The target is a DUF6973 domain-containing protein from Burkholderiales: MNPWHLLAIKESANKALNEARSKFGAGSLHNGAGDALRHCYWSALLARDIGPDAALAFTMAHEEKPGLPKTEIEMDLFNNRVGIEIGRQSTRESDFIVASKCLNALTNKRLKVLK

The starting antibody Fv, numbered sequentially along its heavy (H:) and light (L:) chains: VH: QVQLQESGPGLVKPSETLSLTCTVSGGSISSNNYPWGWIRQPPGKGLEWIGSILVSGLTLYNPSLKSRVTISVDTSKNQFSLKMNSMTAADTAVYYCARELRYYDDSGRYQFAFAFAYWGQGTLVTVSS VL: QSALTQPPSVSGAPGQRVAISCTGSSANIGADNDVHWYQQLPRTAPKLLIYGGNRRPSGVPDRFSGSQSGTSASLVITGLQPEDEADYFCQSFDDSSFGMVFGTGTKVTVL

Predicted starting complex, target first:
């Protein structure tokens, strides 16, 4: 795997988790609003930093987890795709602005939340 | 064509911080998501990669140096910079800035090459009391 | 592993063929990481000569060629010319240190 891709995956995952934790409680980090924000922001940062095609390929592969309900996988894939579109349009935007766009997507019901 | 020029002090005292700036001309530092790198070469010796940065702020560092190195980018000035703390005589070297190569592979995907295509002239930094 | 190993020097007469080896490990060249080559003329910055193991940037003569296999790479200069007298460095990514590593350098002397 490309070293920039590996670094971007790790850094974006950490930033997205920290943002979701700062905005929401632990209960929402599984299938709730925090989880939706985390997936959107994670995938948006990836698409901004390494491009939407690489972001799509990795996020699809990442969501292939044995034992997860199909509805949870489909929710995560949907939220990742919204994030990828945000990131594609945000190549010159800071982390803060990208996080704000993902939060706006959540508050405008553009993300899927099972809970 | 893109051109790079290093600027900063040529003399740094031991234990102090080196600050260098690379000014990019003939193109935007933001174009095509090129990585921008710092490499050094002690007089008469080989090349050592210090680190590279994307304009998003995403940064790769040489692990032997990472504890004392910070690379940053200022898109409004078309510049990127190096700070290196705790300088010693072993840090005396010519410091180069460079743009990394990107290319389209045979399948049409835009790849990072991890190669340095355009280099600045280099600037000698001497660490001496 | 902090450096790729190169012979310190090679020499040849004008018109001859010289080859420069670059020996790495399973963590760099042997991990399918591409090898790049740089030419450094005296008192100048390095110039990218070969990337991706065997690709030439625009403007580099076709008498320069690169190859890699296993844990090693080679730069070949055919039709050696006086202006080829320079230092040559290989470079690759190292998976174990997660960073870029340069070779020890080879001085080419034209006799």
């Amino acid at each position: 795997m490309n070293p920039w891709h590996l670094l971007a995956i790790k850094e974006s995952a950490n930033k997205a988790l920290n943002e979701a934790r700062s905005k929401f409680g632990a209960g929402s980090l599984h299938n709730g609003a925090g989880d939706a924000l985390r997936h959107c922001y994670w995938s948006a940062l990836l698409a901004r930093d390494i491009g939407p095609d690489a972001a799509l390929a990795f996020t699809m592969a990442h969501e292939e987890k044995p034992g997860l309900p199909k509805t949870e996988i489909e929710m995560d894939l949907f939220n990742n795709r919204v994030g990828i579109e945000i990131g594609r349009q945000s190549t010159r935007e800071s982390d803060f602005i990208v996080a704000s766009k993902c939060l706006n997507a959540l508050t405008n019901k553009r993300l899927k939340v099972l809970k | 064509q893109v051109q790079l020029q290093e600027s900063g002090p040529g003399l740094v005292k031991p234990s102090e911080t080196l600050s260098l700036t690379c000014t990019v001309s003939g193109g935007s530092i933001s174009s095509n998501n090129y990585p921008w790198g710092w490499i050094r070469q002690p007089p008469g010796k080989g090349l050592e990669w210090i680190g590279s940065i994307l304009v998003s702020g995403l940064t790769l560092y040489n692990p032997s140096l990472k504890s004392r190195v910070t690379i940053s980018v200022d898109t409004s000035k078309n510049q990127f910079s190096l700070k290196m703390n705790s300088m010693t005589a072993a840090d005396t070297a010519v410091y180069y800035c460079a743009r990394e190569l990107r290319y389209y592979d045979d399948s049409g995907r835009y790849q990072f090459a991890f190669a340095f295509a355009y280099w600045g002239q280099g600037t000698l930094v001497t660490v001496s009391s | 592993q902090s450096a790729l190993t190169q012979p310190p020097s090679v020499s040849g007469a004008p018109g001859q063929r010289v080859a420069i080896s670059c020996t790495g490990s399973s963590a760099n060249i042997g991990a399918d990481n591409d090898v790049h080559w740089y030419q450094q003329l005296p008192r100048t910055a390095p110039k990218l000569l070969i990337y991706g193991g065997n690709r030439r940037p625009s403007g580099v003569p076709d008498r320069f060629s690169g190859s890699q296999s296993g844990t090693s790479a080679s730069l070949v200069i055919t039709g050696l010319q006086p202006e080829d007298e320079a230092d040559y460095f290989c470079q690759s990514f190292d998976d174990s240190s997660f960073g870029m590593v340069f070779g020890t350098g080879t001085k080419v002397t034209v006799l």

All structures and effects on binding described here are computed predictions, plausible but not measured.

## Round 1: H:S52N and H:A117D

With H:S52N and H:A117D, the design outperforms the starting Fv in silico and becomes the baseline. In CDR-H2, H:Asn52 lies against the target's Trp4 as the serine did (target residues carry no prefix). Position H:117 in CDR-H3 makes no lasting target contact with either side chain. Elsewhere, H:Glu100 gains a hydrogen bond to Trp4, while H:Phe112 meets Ile50 and bonds to Asn2 through its own backbone. CDR-H3 may be settling differently, though neither edit can be credited alone.

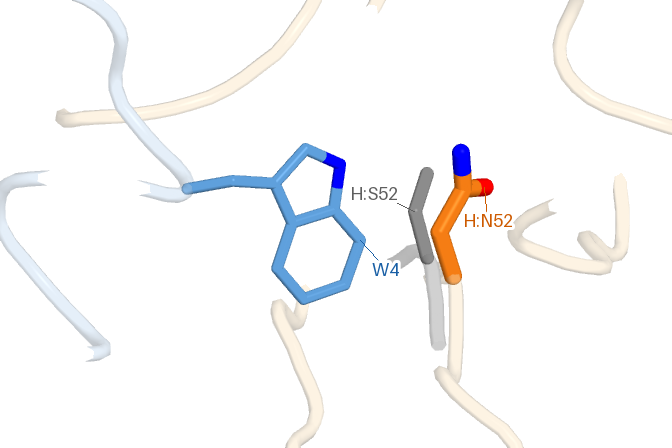
H:S52N beside Trp4, with the old side chain gray, the new one orange and the target blue. Here and below, any dashes link polar atoms that lie close in one sampled model; the text goes by what most predictions agree on, which may be fewer bonds.

## Round 2: H:L58Y

H:L58Y underperforms the baseline in silico and is dropped. This CDR-H2 leucine touches Trp4, Leu7, Ala8, Glu11 and Asp49. Tyrosine keeps those contacts and adds a hydrogen bond to Asp49, but H:Ser56 loses its own bond to that residue and H:Phe112 lets go of Asn2 and Ile50. The larger ring may be unsettling the surrounding interface.

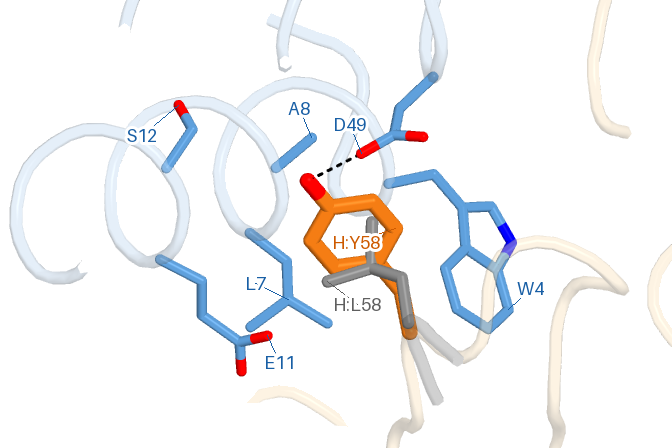
H:L58Y among Trp4, Leu7, Ala8, Glu11 and Asp49.

## Round 3: H:L58S and H:L60M

Together, H:L58S and H:L60M underperform in silico, so both leucines stay. H:Ser58 trades broad packing for a hydrogen bond to Glu11, and nearby H:Met60 keeps Trp4 but touches Pro3 instead of Leu7. The same H:Ser56 and H:Phe112 contacts vanish as in round 2. Reduced nonpolar coverage of the target helix is a plausible cause.

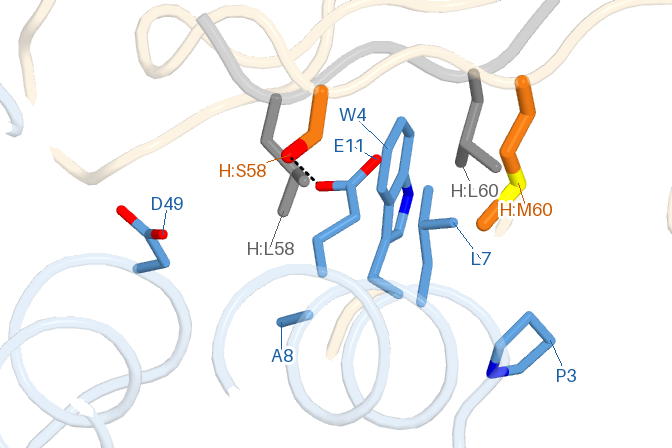
H:L58S and H:L60M with Pro3, Trp4, Leu7 and Glu11.

## Round 4: H:L54F and H:L58V

Pairing H:L54F with H:L58V underperforms by a wide margin in silico, and neither is kept. Both baseline leucines, in CDR-H2, rest against Trp4. The variant cannot be placed reliably on the target, so crowding by phenylalanine and lost reach with valine are only conjectures.

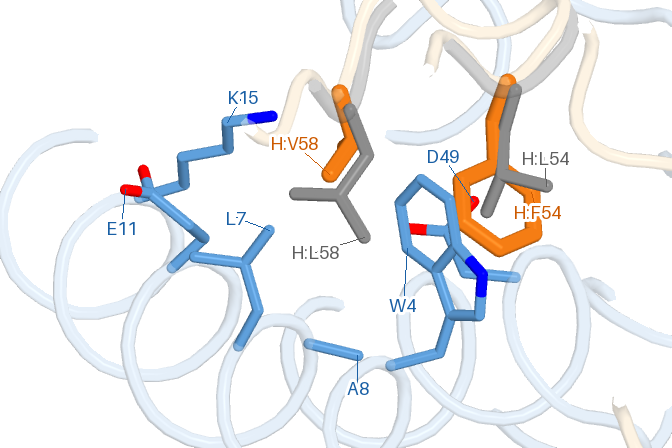
H:L54F and H:L58V laid onto the baseline pose, near Trp4, Leu7, Glu11 and Asp49.

## Round 5: H:L58I

In silico, H:L58I underperforms, leaving the baseline unchanged. Isoleucine retains Trp4, Leu7, Ala8 and Asp49 but no longer reaches Glu11. Because it matches leucine in size and branches closer to the backbone, shape appears to matter here as well as hydrophobicity.

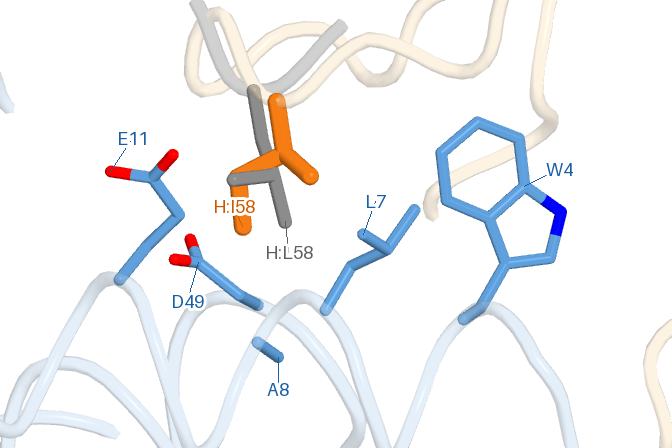
H:L58I with Trp4, Leu7, Ala8, Glu11 and Asp49.

## Round 6: H:N52S, H:L54S and H:D117A

The combination of H:N52S, H:L54S and H:D117A underperforms heavily in silico and is discarded. It undoes round 1 and replaces a leucine touching Trp4 with a small polar residue. That could leave the indole ring less covered, but there is no dependable pose to check, and the effects cannot be separated.

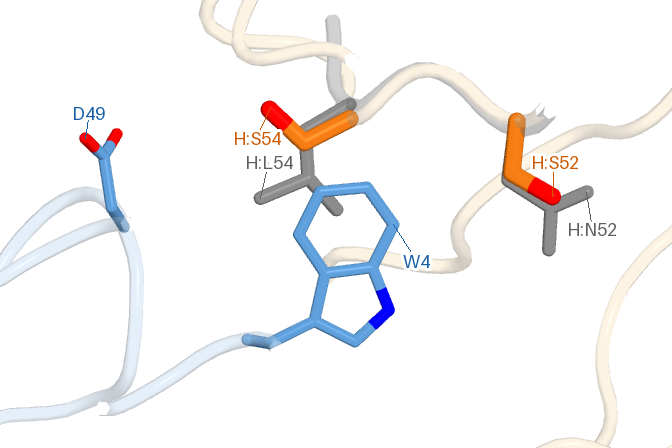
H:L54S and H:N52S overlaid on the baseline pose, with Trp4 and Asp49.

## Round 7: H:I53W and H:L60V

A variant carrying H:I53W and H:L60V greatly underperforms in silico, and the baseline stands. Before these CDR-H2 edits, H:Ile53 only grazes Trp4, while H:Leu60 contacts Trp4 and Leu7. The new placement is too uncertain to show whether added bulk or a shortened side chain is responsible.

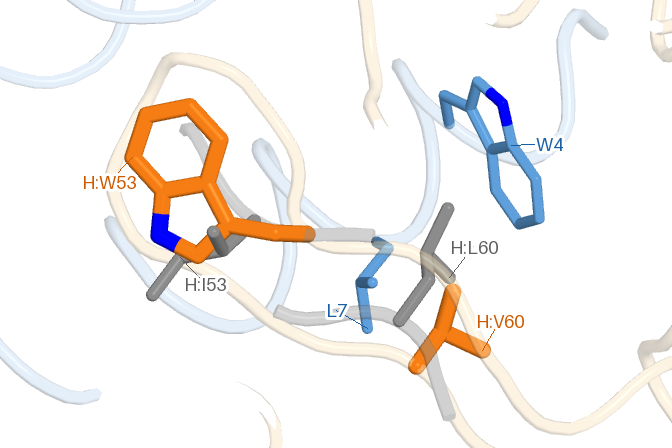
H:I53W and H:L60V with Trp4 and Leu7.

## Round 8: H:S56K

H:S56K underperforms in silico and is not retained. The CDR-H2 serine sits against Arg48 and hydrogen-bonds to Asp49. Lysine instead bonds to the Arg48 backbone and merely leans on Asp49, despite their opposite charges. H:Asn33 loses its bond to the Asp49 backbone, and H:Phe112 loses Asn2 and Ile50. A short hydroxyl side chain seems to fit this spot better.

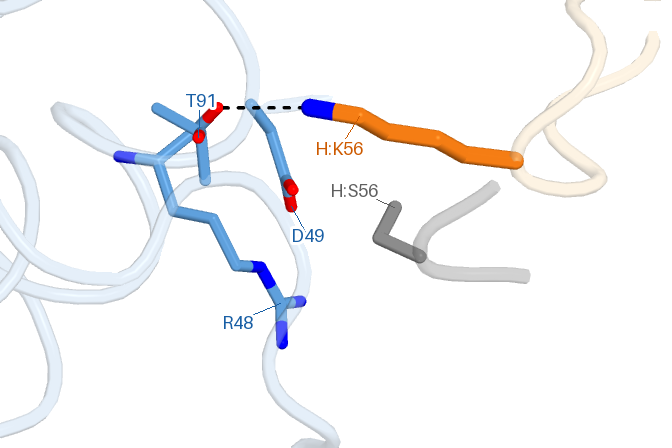
H:S56K near Arg48, Asp49 and Thr91.

## Round 9: H:L58M and H:F112I

With H:L58M and H:F112I, the design underperforms sharply in silico, so both are set aside. The edits replace the broadly packed H:Leu58 and a CDR-H3 ring that touches Trp4 and Ile50. Either loss could matter, but no trustworthy pose emerges to explain the result.

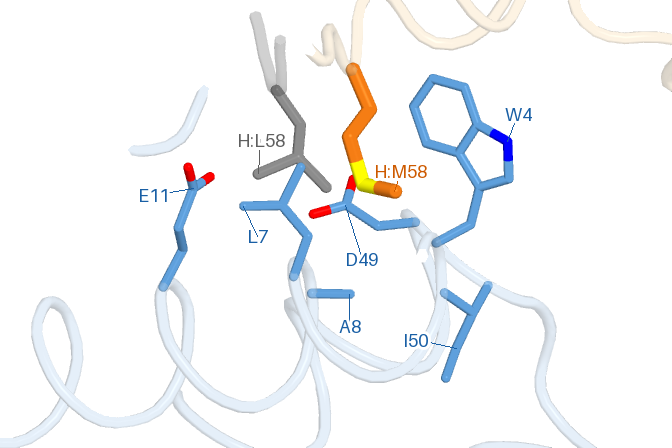
H:L58M with Trp4, Leu7, Ala8, Glu11, Asp49 and Ile50.

## Round 10: H:L60I

H:L60I outperforms the baseline in silico and is carried forward. Isoleucine preserves the contacts with Trp4 and Leu7 and adds Pro3. Its branching may better match this nonpolar start of the target helix.

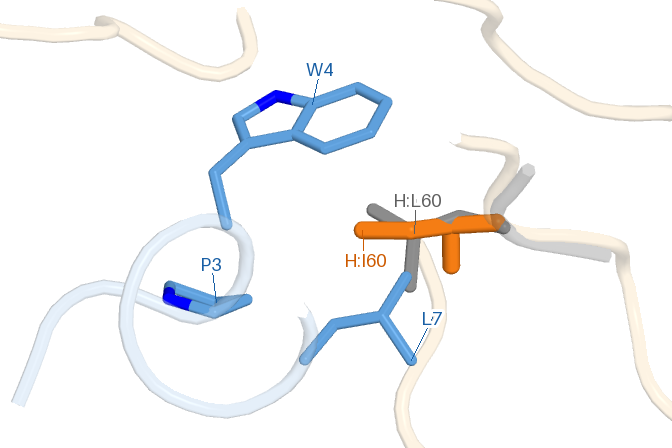
H:L60I beside Pro3, Trp4 and Leu7.

## Round 11: H:I53K and H:F114L

In silico, H:I53K plus H:F114L outperforms, and both join the baseline. H:Lys53 only brushes Trp4, like the isoleucine before it. In CDR-H3, H:Leu114 keeps Pro3 but gives up Trp4. Meanwhile, H:Glu100 gains packing against Trp4 and H:Ile60 loses Leu7. Removing the phenyl ring may let the glutamate approach, although neither edit is tested alone.

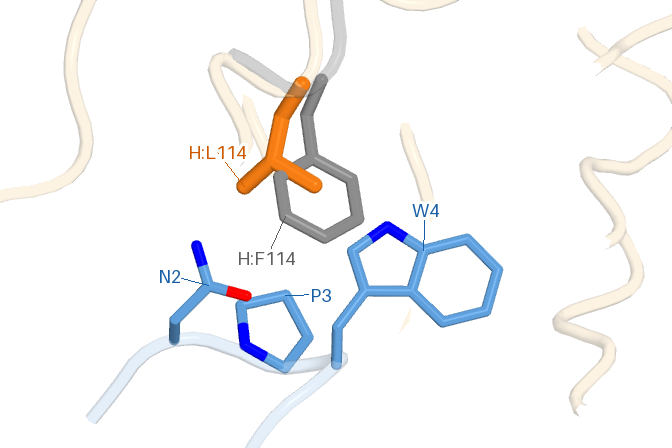
H:F114L with Asn2, Pro3 and Trp4.

## Round 12: H:P35M and H:S56G

Combining H:P35M with H:S56G underperforms severely in silico, and the baseline is retained. In CDR-H1, H:Met35 touches Trp4 as proline did. H:Gly56 bonds to Arg48 through its own backbone but has no hydroxyl for Asp49. H:Trp49 now meets Trp4, H:Leu54 meets Asp49 and H:Ile60 regains Leu7, yet H:Asn52, H:Leu54 and H:Leu58 all lose Trp4. This separation of CDR-H2 side chains from the indole probably outweighs the gains.

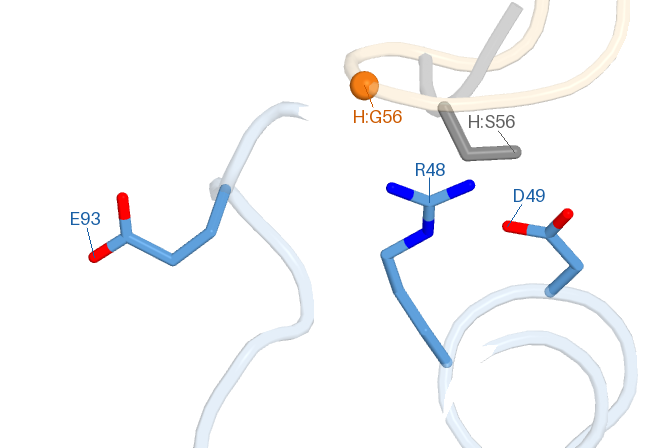
H:S56G near Arg48, Asp49 and Glu93.

## Round 13: H:N52M and H:S56W

H:N52M and H:S56W together underperform by a large margin in silico and are dropped. H:Met52 still touches Trp4. H:Trp56 leaves Arg48 and Asp49 for Thr91 and Arg92, bonding to the Thr91 backbone. Packing is lost between H:Ser30 and Arg92 and between H:Glu100 and Trp4. The new loop contacts apparently fail to replace those surrendered.

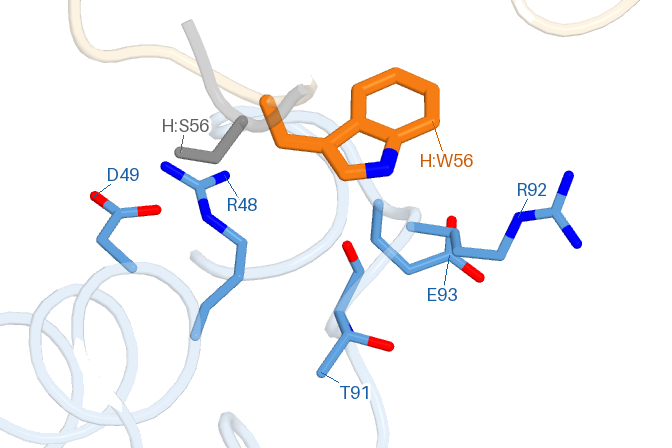
H:S56W with Arg48, Asp49, Thr91 and Arg92.

## Round 14: H:N33R, H:S56T and H:L114I

The set H:N33R, H:S56T and H:L114I outperforms in silico and becomes the baseline. Where the CDR-H1 asparagine bonded to the Asp49 backbone, H:Arg33 bonds to the backbones of Ala47 and Arg48 and lies along Ile50 and Gly51. H:Thr56 preserves serine's contacts with Arg48 and Asp49, and H:Ile114 stays on Pro3. Arginine is well suited to reaching carbonyls near a helix end, which may explain the gain, but its contribution is not isolated.

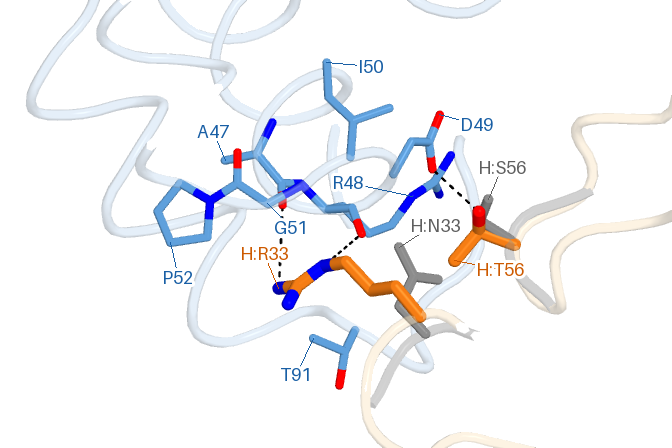
H:N33R and H:S56T with Ala47, Arg48, Asp49, Ile50 and Gly51.

## Round 15: H:I60T

On its own, H:I60T greatly underperforms in silico, so isoleucine stays. Threonine still touches Trp4, but H:Ser30 loses Arg92 and H:Arg33 no longer lies against Ile50 and Gly51. A smaller, polar side chain beside the indole may shift the whole Fv enough to loosen these other contacts.

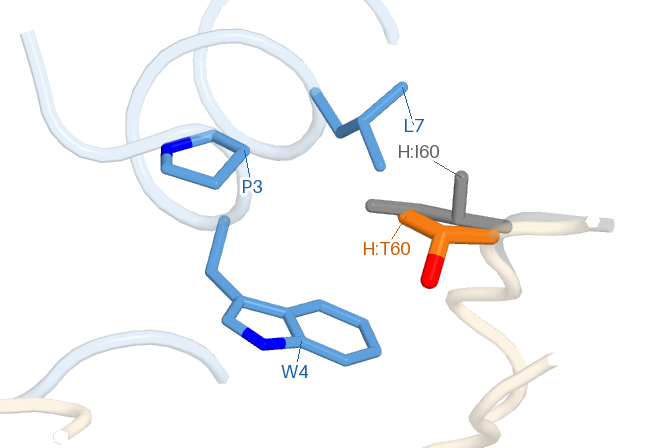
H:I60T beside Pro3, Trp4 and Leu7.

## Round 16: H:R33T and H:L54F

The design with H:R33T and H:L54F underperforms heavily in silico, and neither edit is adopted. H:Thr33 holds none of arginine's contacts, while H:Phe54 remains on Trp4. H:Asn32 gains a bond to the Arg48 backbone, and H:Ser30 switches from packing against Arg92 to hydrogen-bonding with it. Losing the arginine is a likely cost, though the phenylalanine may also contribute.

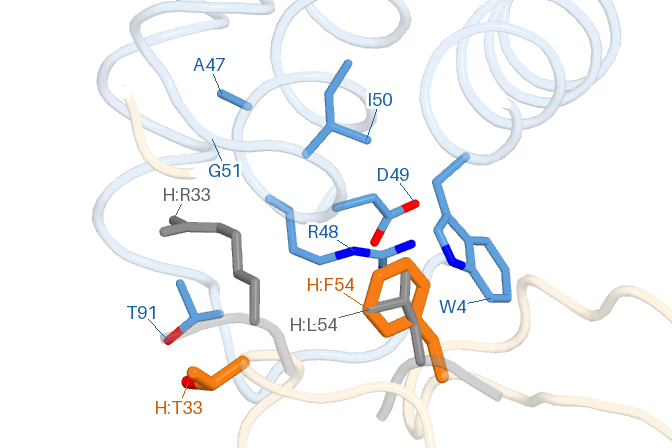
H:R33T and H:L54F with Trp4 and the stretch from Ala47 to Gly51.

## The resulting design and what the target favors

The best design comes from round 14 and far outperforms the starting Fv in silico, with a confidently predicted interface. Relative to the start, it carries H:N33R, H:S52N, H:I53K, H:S56T, H:L60I, H:F114I and H:A117D.

Its sequence is: VH: QVQLQESGPGLVKPSETLSLTCTVSGGSISSNRYPWGWIRQPPGKGLEWIGNKLVTGLTIYNPSLKSRVTISVDTSKNQFSLKMNSMTAADTAVYYCARELRYYDDSGRYQFAIAFDYWGQGTLVTVSS VL: QSALTQPPSVSGAPGQRVAISCTGSSANIGADNDVHWYQQLPRTAPKLLIYGGNRRPSGVPDRFSGSQSGTSASLVITGLQPEDEADYFCQSFDDSSFGMVFGTGTKVTVL

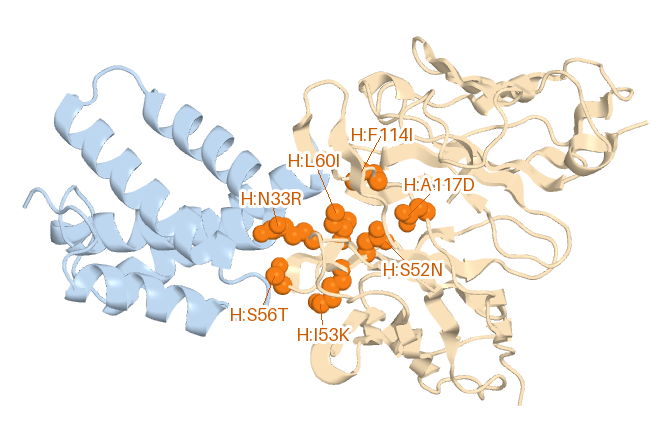
The whole final complex, with the target pale blue, the binder pale orange and side chains that differ from the start as orange spheres.

The predictions favor a close, largely nonpolar enclosure around Trp4, built from H:Pro35, H:Asn52, H:Leu54, H:Leu58, H:Ile60 and H:Phe112, with a hydrogen bond from H:Glu100. Beside it, H:Ile114, L:Phe93 and L:Phe98 cover Pro3. Single edits give the clearest preferences: leucine over isoleucine or tyrosine at H:58, and isoleucine over leucine or threonine at H:60.

At the polar edge, the modelled interface favors a small hydroxyl side chain at H:56 for Asp49 and, on evidence from combined edits, arginine at H:33 for the Ala47 and Arg48 backbones. H:Ser28 and H:Ser30 engage Arg92.

The predictions argue against lysine at H:56 and threonine at H:60. Replacing H:Pro35, H:Leu54 or H:Phe112, or putting glycine or tryptophan at H:56, also looks risky, although those edits are seen only in combination. Above all, they discourage gaining a new hydrogen bond at the expense of existing packing around Trp4 and Ile50.